# Side-chain swaps at a nanobody interface with a cysteine-rich CPCC domain

The target was a cysteine-rich CPCC domain-containing protein, possibly a single domain of it.

Target sequence: MTVFLCSKCGTAITPELTELAAVPEVSDDERDRDKETRRAPSTVPRGHYAIDPEPWGPPYVVQDDQGDPKPAQSRGPVVCRDEGFVISAGSRHTVLVHPDDAASLQPLPNWDNSSGCCGPTGDERLNRACPCGAPVATLAADCFGPFELHLDPVRTYAFSQ

Starting binder, a nanobody (VHH), numbered like the target sequentially along the chain: QVQLQESGGGLVQAGGSLRLSCAASGRIDEVELFGWYRQAPGKERELVATIFFGGIALYADSVRGRFTIARDNAKNTVYLQMNSLNPEDTAVYYCNADILLVDSDFPRRYWGQGTQVTVSS

This is the structural model for those sequences.
Amino acid sequence: MTVFLCSKCGTAITPELTELAAVPEVSDDERDRDKETRRAPSTVPRGHYAIDPEPWGPPYVVQDDQGDPKPAQSRGPVVCRDEGFVISAGSRHTVLVHPDDAASLQPLPNWDNSSGCCGPTGDERLNRACPCGAPVATLAADCFGPFELHLDPVRTYAFSQ
Amino acid sequence: QVQLQESGGGLVQAGGSLRLSCAASGRIDEVELFGWYRQAPGKERELVATIFFGGIALYADSVRGRFTIARDNAKNTVYLQMNSLNPEDTAVYYCNADILLVDSDFPRRYWGQGTQVTVSS
Repeated sequence: MTVFLCSKCGTAITPELTELAAVPEVSDDERDRDKETRRAPSTVPRGHYAIDPEPWGPPYVVQDDQGDPKPAQSRGPVVCRDEGFVISAGSRHTVLVHPDDAASLQPLPNWDNSSGCCGPTGDERLNRACPCGAPVATLAADCFGPFELHLDPVRTYAFSQ
Repeated sequence: QVQLQESGGGLVQAGGSLRLSCAASGRIDEVELFGWYRQAPGKERELVATIFFGGIALYADSVRGRFTIARDNAKNTVYLQMNSLNPEDTAVYYCNADILLVDSDFPRRYWGQGTQVTVSS
């Protein structure tokens, strides 16, 4: 069992969580989205976490033109910018948790710096902070994307007994 | 660029005490956390204690009540006071730290070279 703490102040961000062997497959069925909020089911179920081996977030680089473009980051949309279709070259090994398992986190003062239709897209920098003020996580909660929280692997501290 | 320098290891009889020190040097804005880990021969490296910026400390169950971690933020130094030592405490002890450099936006994790602690019966 593992608790994730803020690396700066040591306050618990999550309850005790059980590690999953891999990031679960996400349903792309619109019928599985919440009727009221339109959010996807969480990528990771309550009480669990997974280590994401794939890059997440900035910087973004142009992807090779080898057929159909890939999403800019796992479970997210294909993104085209002026220079072409882009893909994340950001941090690997972020910790995926259910957003409700980190309910104490607060929006940063510029929490809308990853804006979306009905919630943050999570494709920019960290957008959630520990109550002490330290940025620690990125929430993706847009109604056209996944519903997941990425804990930063350095700014959070994994404690197991 | 950044260095963690451990000191204070050595040989001690069971029931004795040692105090380890680890000083961080470089262009440091802030040390967010310090930790002590240990690795005995044939075993994986394990956490001993961690101390966060505000002074909250965590201890492994095997050392709770016997070891005390403390930090001096003015010197960017962490200490481990080890009391009531037993032969099972014999290991190489490693300092680590999450350090925010003057020119950086986020902290990075650094490790020391280790210091040997040997507890004889």

No laboratory measurements inform what follows: the structures and the effects on binding are all computational predictions.

## CDR2 and CDR3: binder positions 52, 109 and 58

The first mutant carried F52→Y in CDR2; binding to the target was predicted to be severely diminished, and the starting design remained the running best. The binder's F52 had packed against a broad patch of the target: L5, S7, K8, C9, G10 and Y157. With Y52 the modelled complex no longer settled into a dependable arrangement, so no new contacts can be read. Tyrosine keeps the aromatic ring and adds a polar hydroxyl, which this patch presumably does not accommodate.

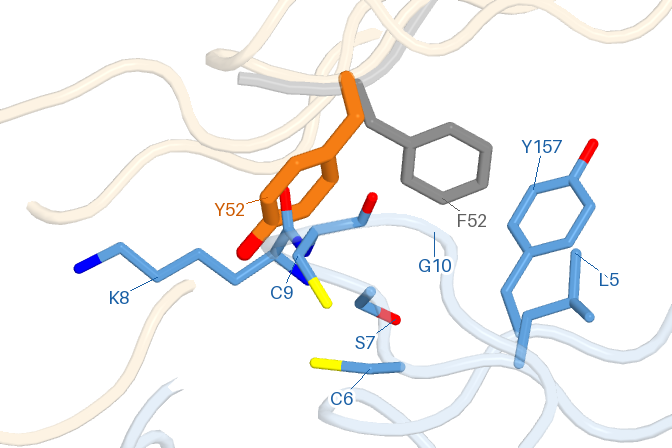
F52→Y near target residues L5, S7, K8 and Y157, modelled on the earlier design's pose, with the old side chain gray, the new one orange and the target blue. These views use one predicted model apiece and draw its polar contacts as dashes; the text goes by what most predictions agree on, which may be fewer bonds.

R109→H in CDR3, compared with the running best, was predicted to reduce affinity for the target by a wide margin, and it was not kept. The side chain of the binder's R109 had hydrogen-bonded to the backbone of the target's V154. The model gave no trustworthy placement for H109. Histidine is shorter than arginine and less reliably charged, so it may be a poor substitute in that role.

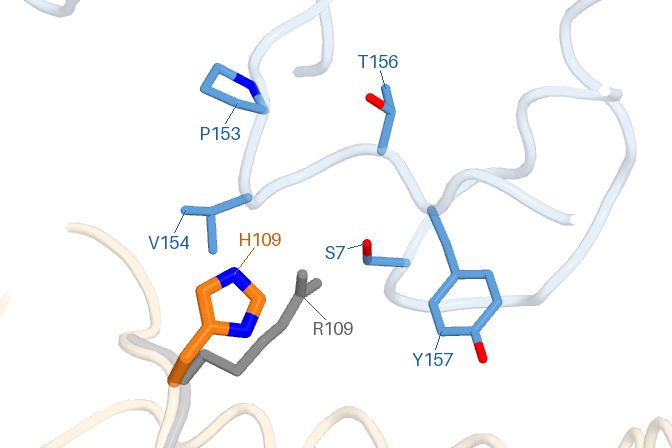
R109→H near target residues V154, T156 and Y157, modelled on the earlier design's pose.

What L58→M, in CDR2, did to predicted binding, relative to the running best, was reduce it greatly; L58 stayed. That leucine had packed on the target's F159, a strand residue. Its replacement could not be placed with confidence. Both side chains are hydrophobic, so the difference may lie in shape, methionine being longer and unbranched.

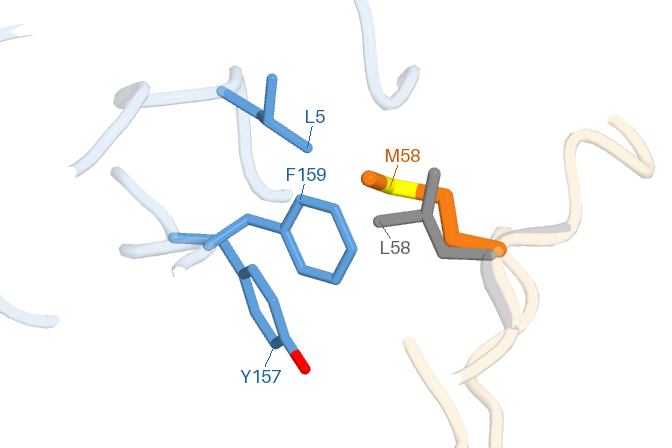
L58→M near target residues L5, Y157 and F159, modelled on the earlier design's pose.

## CDR1 and the neighbouring loops: binder positions 32, 53, 106 and 107

E32→L in CDR1, when placed in the running best, shifted predicted binding to the target favorably and by a large margin, and this mutant became the new running best. The binder's E32 had only packed on the target's K8, without a salt bridge. L32 packed on both S7 and K8, while the binder's E30 kept its salt bridge to K8 and now packed on it as well. An uncharged, hydrophobic side chain appears to suit this spot better than an acid.

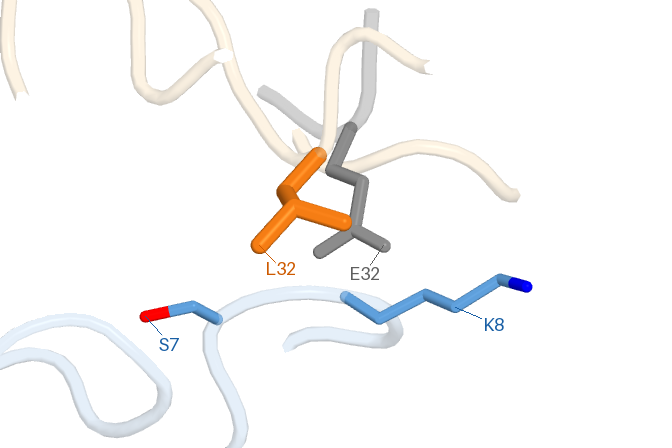
E32→L near target residues S7 and K8.

The next mutant paired F53→Y in CDR2 with F106→L in CDR3; target binding was predicted to be diminished, and neither swap was carried forward. At position 53 the contacts were unchanged: a backbone-to-backbone hydrogen bond with the target's K8, plus packing on it. At position 106, phenylalanine had packed on the target's R125, whereas leucine made only slight contact with R155. That loss may have contributed, but the pair cannot be separated.

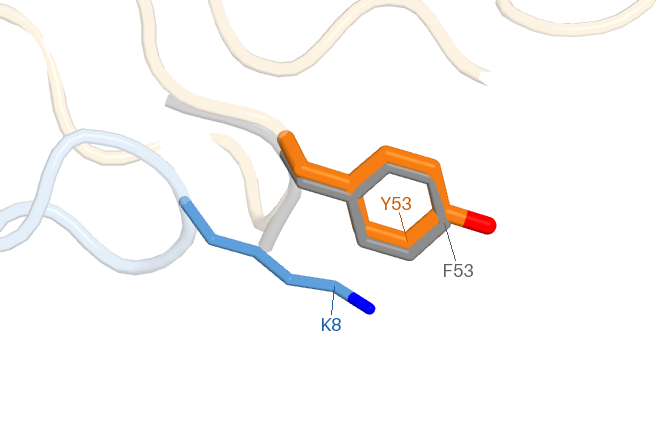
F53→Y near target residue K8.

P107→A in CDR3, compared with the running best, was predicted to enhance affinity for the target, and A107 was carried forward. The binder's P107 had packed on the target's V154 and R155; A107 kept only V154. A smaller contact surface does not by itself explain a gain, so the cause is left open.

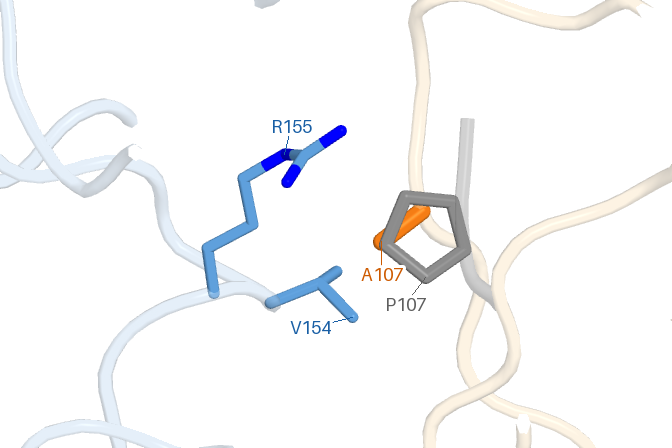
P107→A near target residues V154 and R155.

What F106→R did to predicted binding, relative to the running best, was essentially nothing, and F106 was retained. In this background the phenylalanine merely grazed the target's P58 and S91, and R106 held no lasting contact at all. With so little at stake there, even a change from aromatic to charged could plausibly pass unnoticed.

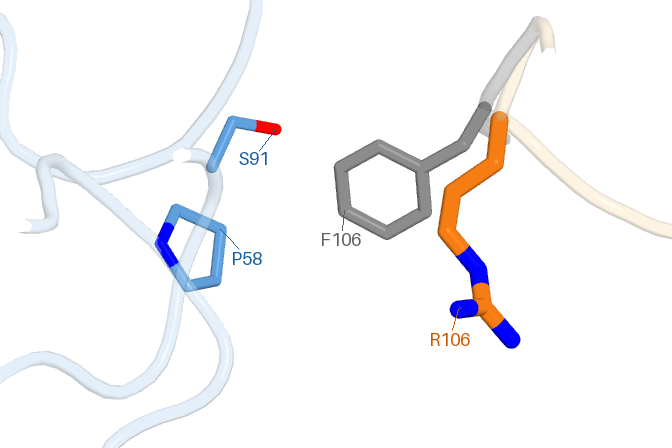
F106→R near target residues P58 and S91.

F52→Y and A107→P, when placed together in the running best, shifted predicted binding to the target unfavorably and very strongly; both were dropped. F52 had still covered the target's L5, S7, K8, C9, G10 and Y157, and A107 had packed on V154. Neither replacement could be located reliably in the model. The result resembles that of Y52 in the starting design, although this mutant alone does not divide the loss between its two swaps.

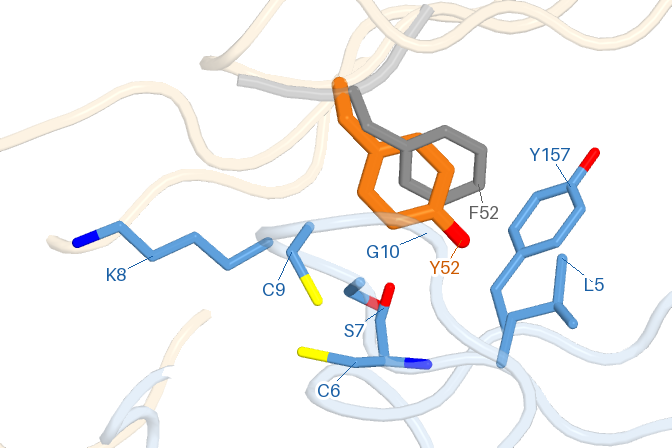
F52→Y near target residues L5, S7, K8 and Y157, modelled on the earlier design's pose.

## The S7, K8 and Y157 patch: binder positions 33, 52, 53 and 98

A mutant with L33→H in CDR1 came next; target binding was predicted to be diminished, and L33 stayed. Leucine and histidine both packed on the target's S7 and Y157, so the list of partners does not account for the drop. Histidine is more polar, and may simply be a less favorable neighbour for the aromatic Y157.

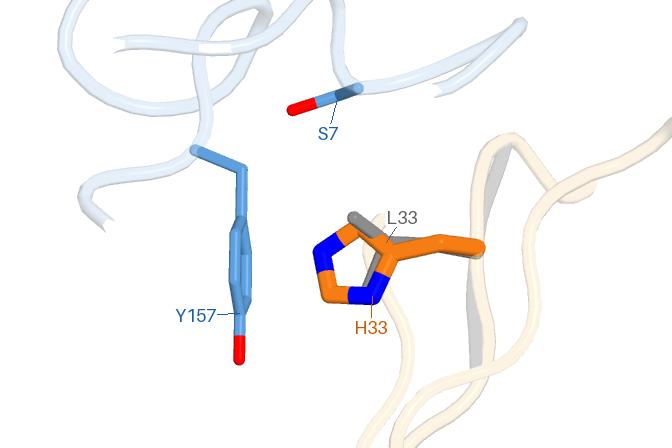
L33→H near target residues S7 and Y157.

F52→Y alone, compared with the running best, was predicted to reduce affinity for the target drastically, and it was rejected. The binder's phenylalanine again lost its well-defined packing across L5, S7, K8, C9, G10 and Y157, with no dependable pose in its place. Since A107 was untouched here, the tyrosine was enough to cause a large predicted loss without the proline. The added hydroxyl remains the likeliest culprit.

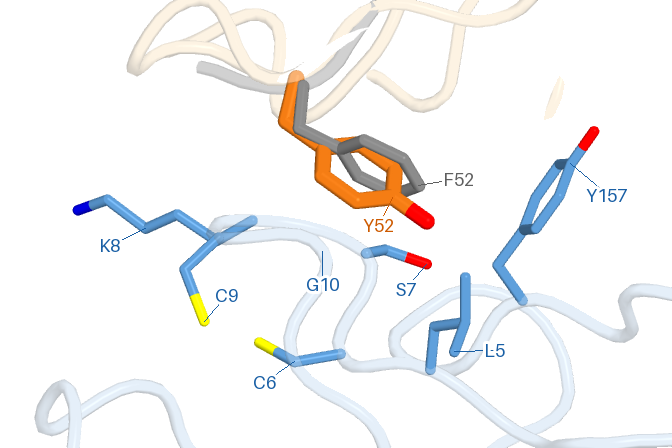
F52→Y as a lone swap near target residues L5, S7, K8 and Y157, modelled on the earlier design's pose.

What the combination of F53→E in CDR2 and D98→N in CDR3 did to predicted binding, relative to the running best, was improve it, and both swaps were carried forward. E53 kept the backbone-to-backbone hydrogen bond and the packing on the target's K8, and added a salt bridge to that lysine. D98 had packed on the target's V154; N98 still did, and its side chain also hydrogen-bonded to V154's backbone. Opposite charges at K8 offer a plausible reason, but the two swaps were not tested apart, so neither can claim the gain.

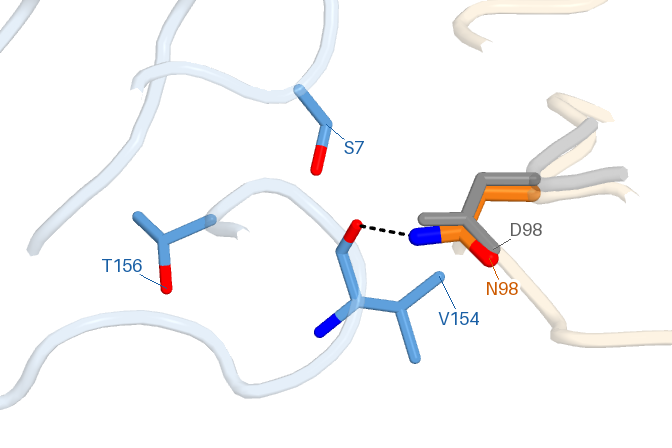
D98→N near target residues S7, V154 and T156.

## The interface rim and its anchors: binder positions 106, 30, 109, 58 and 108

F106→Q, when placed in the running best, left predicted binding to the target where it was, so F106 was kept. The phenylalanine had brushed the target's P58, P59 and S91; glutamine brushed S91 and R155. One faint set of contacts replaced another, in keeping with a position that contributes little.

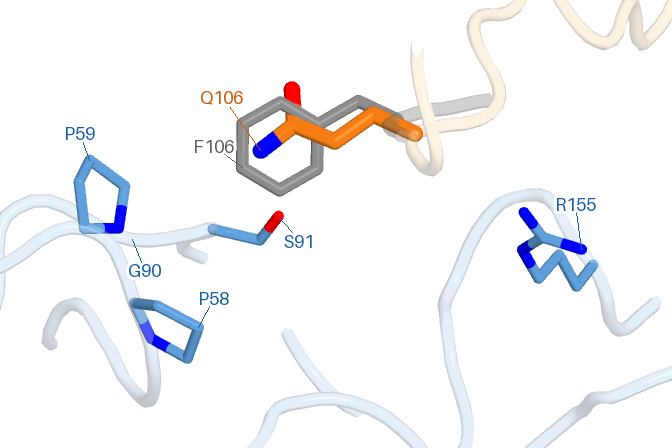
F106→Q near target residues P58, P59, S91 and R155.

The following mutant joined E30→A in CDR1 to R109→N in CDR3; target binding was predicted to be preserved, and the running best was left unchanged. A30 gave up the salt bridge to the target's K8 and had no steady partner. Position 109 touched V154 only lightly before and after. Elsewhere, the binder's N98 gained a hydrogen bond to the target's S7, and the backbone of D105 gained one to R125. These may have offset the lost bridge, as may E53, which also pairs with K8.

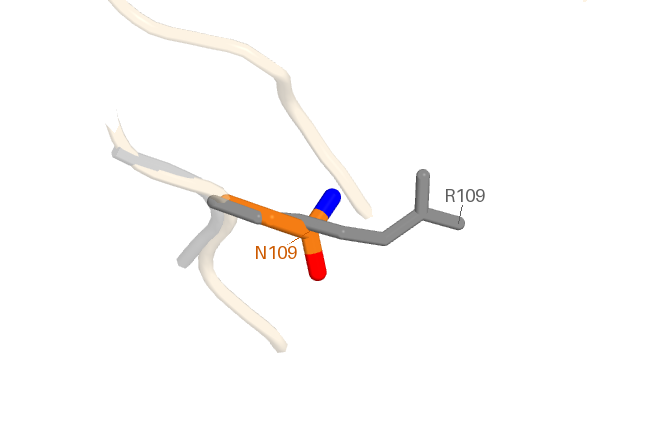
R109→N, with no target residue close enough to be drawn.

L58→E, compared with the running best, was predicted to reduce affinity for the target by a large amount, and L58 was retained. The leucine's packing on the target's F159 disappeared, and E58 formed a salt bridge with R155 instead. The new charge pair apparently did not repay the lost hydrophobic contact.

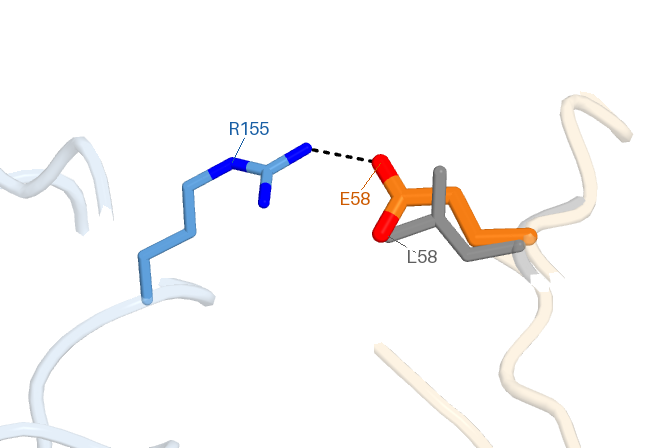
L58→E near target residue R155, with the old binder laid onto the new pose.

What E30→K in CDR1 and R108→Y in CDR3 together did to predicted binding, relative to the running best, was essentially nothing; neither was adopted. K30 lost the salt bridge to the target's K8, as expected between like charges, and found no steady contact. Position 108 only skimmed V154 with either side chain, and the binder's F52 no longer packed on L5. The level outcome again suggests that the bridge from E30 is not essential once E53 is present, though the swaps were paired.

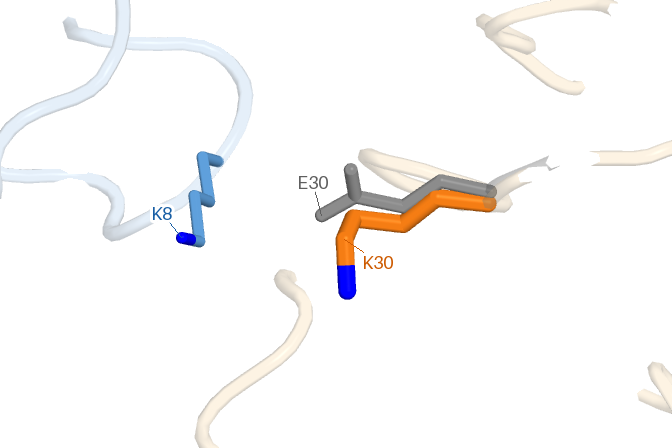
E30→K near target residue K8.

## Fine fit: binder positions 107, 32 and 50

A107→M, when placed in the running best, shifted predicted binding to the target unfavorably, and A107 stayed. Methionine kept the packing on the target's V154 and added R155, yet the extra contact brought no benefit. Proline had also touched both residues and was predicted to be weaker than alanine, so a small side chain seems to fit best here.

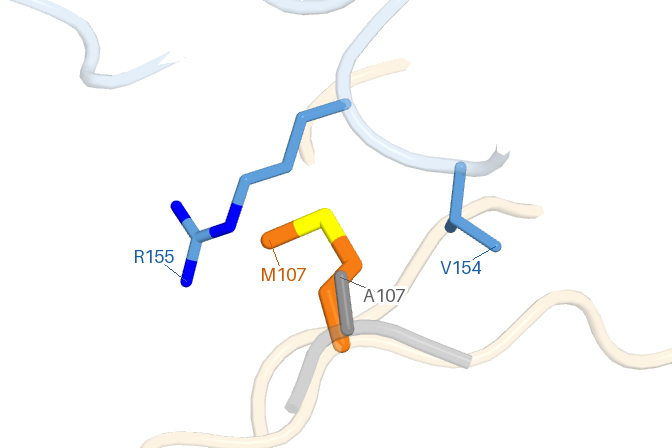
A107→M near target residues V154 and R155.

A mutant with L32→D in CDR1 followed; target binding was predicted to be diminished, and L32 was kept. Aspartate packed on the target's K8 but lost S7, and no salt bridge appeared. As with the original glutamate, an acid at this position seems a weaker choice than leucine, despite the lysine nearby.

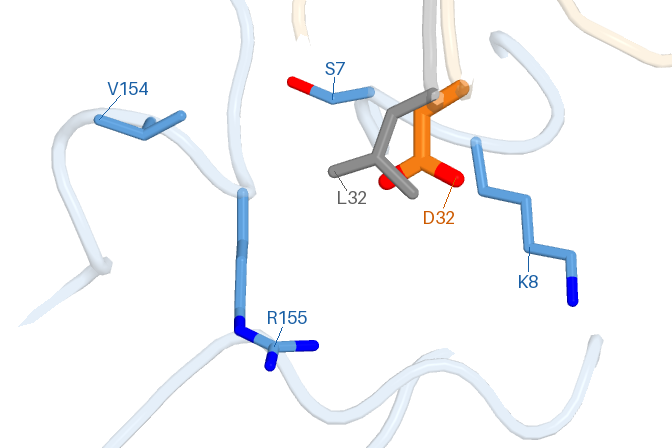
L32→D near target residues S7, K8, V154 and R155.

T50→V in CDR2, compared with the running best, was predicted to preserve affinity for the target, and T50 was retained. The binder's threonine had both hydrogen-bonded to and packed on the target's Y157; valine kept only the packing. The two side chains are similar in size, so the packing probably matters more than the hydrogen bond.

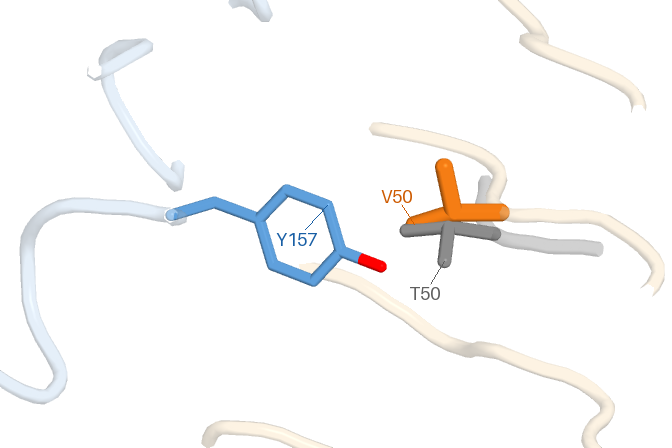
T50→V near target residue Y157.

The overall best was therefore the mutant carrying E32→L, F53→E, D98→N and P107→A, predicted to bind far better than the starting design.

Final binder sequence: QVQLQESGGGLVQAGGSLRLSCAASGRIDEVLLFGWYRQAPGKERELVATIFEGGIALYADSVRGRFTIARDNAKNTVYLQMNSLNPEDTAVYYCNANILLVDSDFARRYWGQGTQVTVSS

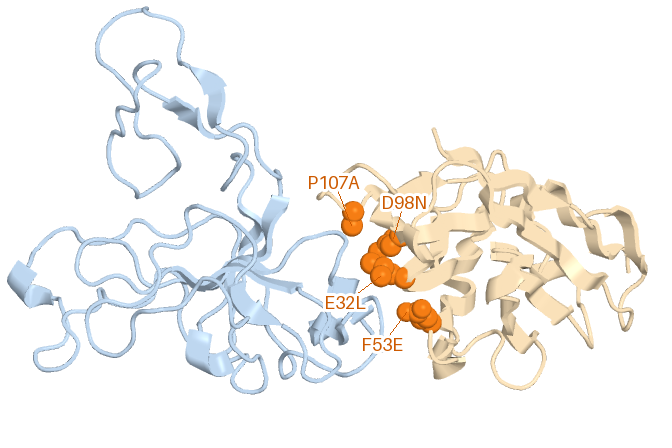
The whole final complex, with the target pale blue, the binder pale orange and the side chains that differ from the start shown as orange spheres.

## What this target wants from a binder

The predictions favor a hydrophobic core set around the target's S7, K8, Y157 and F159. Binder position 52 should be phenylalanine; tyrosine was heavily penalized in every background tried. Position 58 calls for leucine against F159, since neither methionine nor a charged glutamate would do. Leucine is also preferred at 33 over histidine, and at 32 over either acid.

The target's K8 rewards a negative charge in the right place. Glutamate at 53 looks well suited, though its benefit was seen only alongside N98, whose contact with V154 may share the credit. The acid at 30 appears dispensable once E53 is there. At 107, beside V154, alanine is favored over the bulkier proline and methionine.

Position 50 tolerates valine as well as threonine, and 106 accepts varied side chains, so neither is an obvious source of gains. Position 109 is less certain: histidine was strongly disfavored in the starting design, while asparagine was tolerated later, alongside another swap. Above all, the predictions advise against trading a well-packed hydrophobic side chain for a new polar contact, or judging a swap by how many target residues it touches.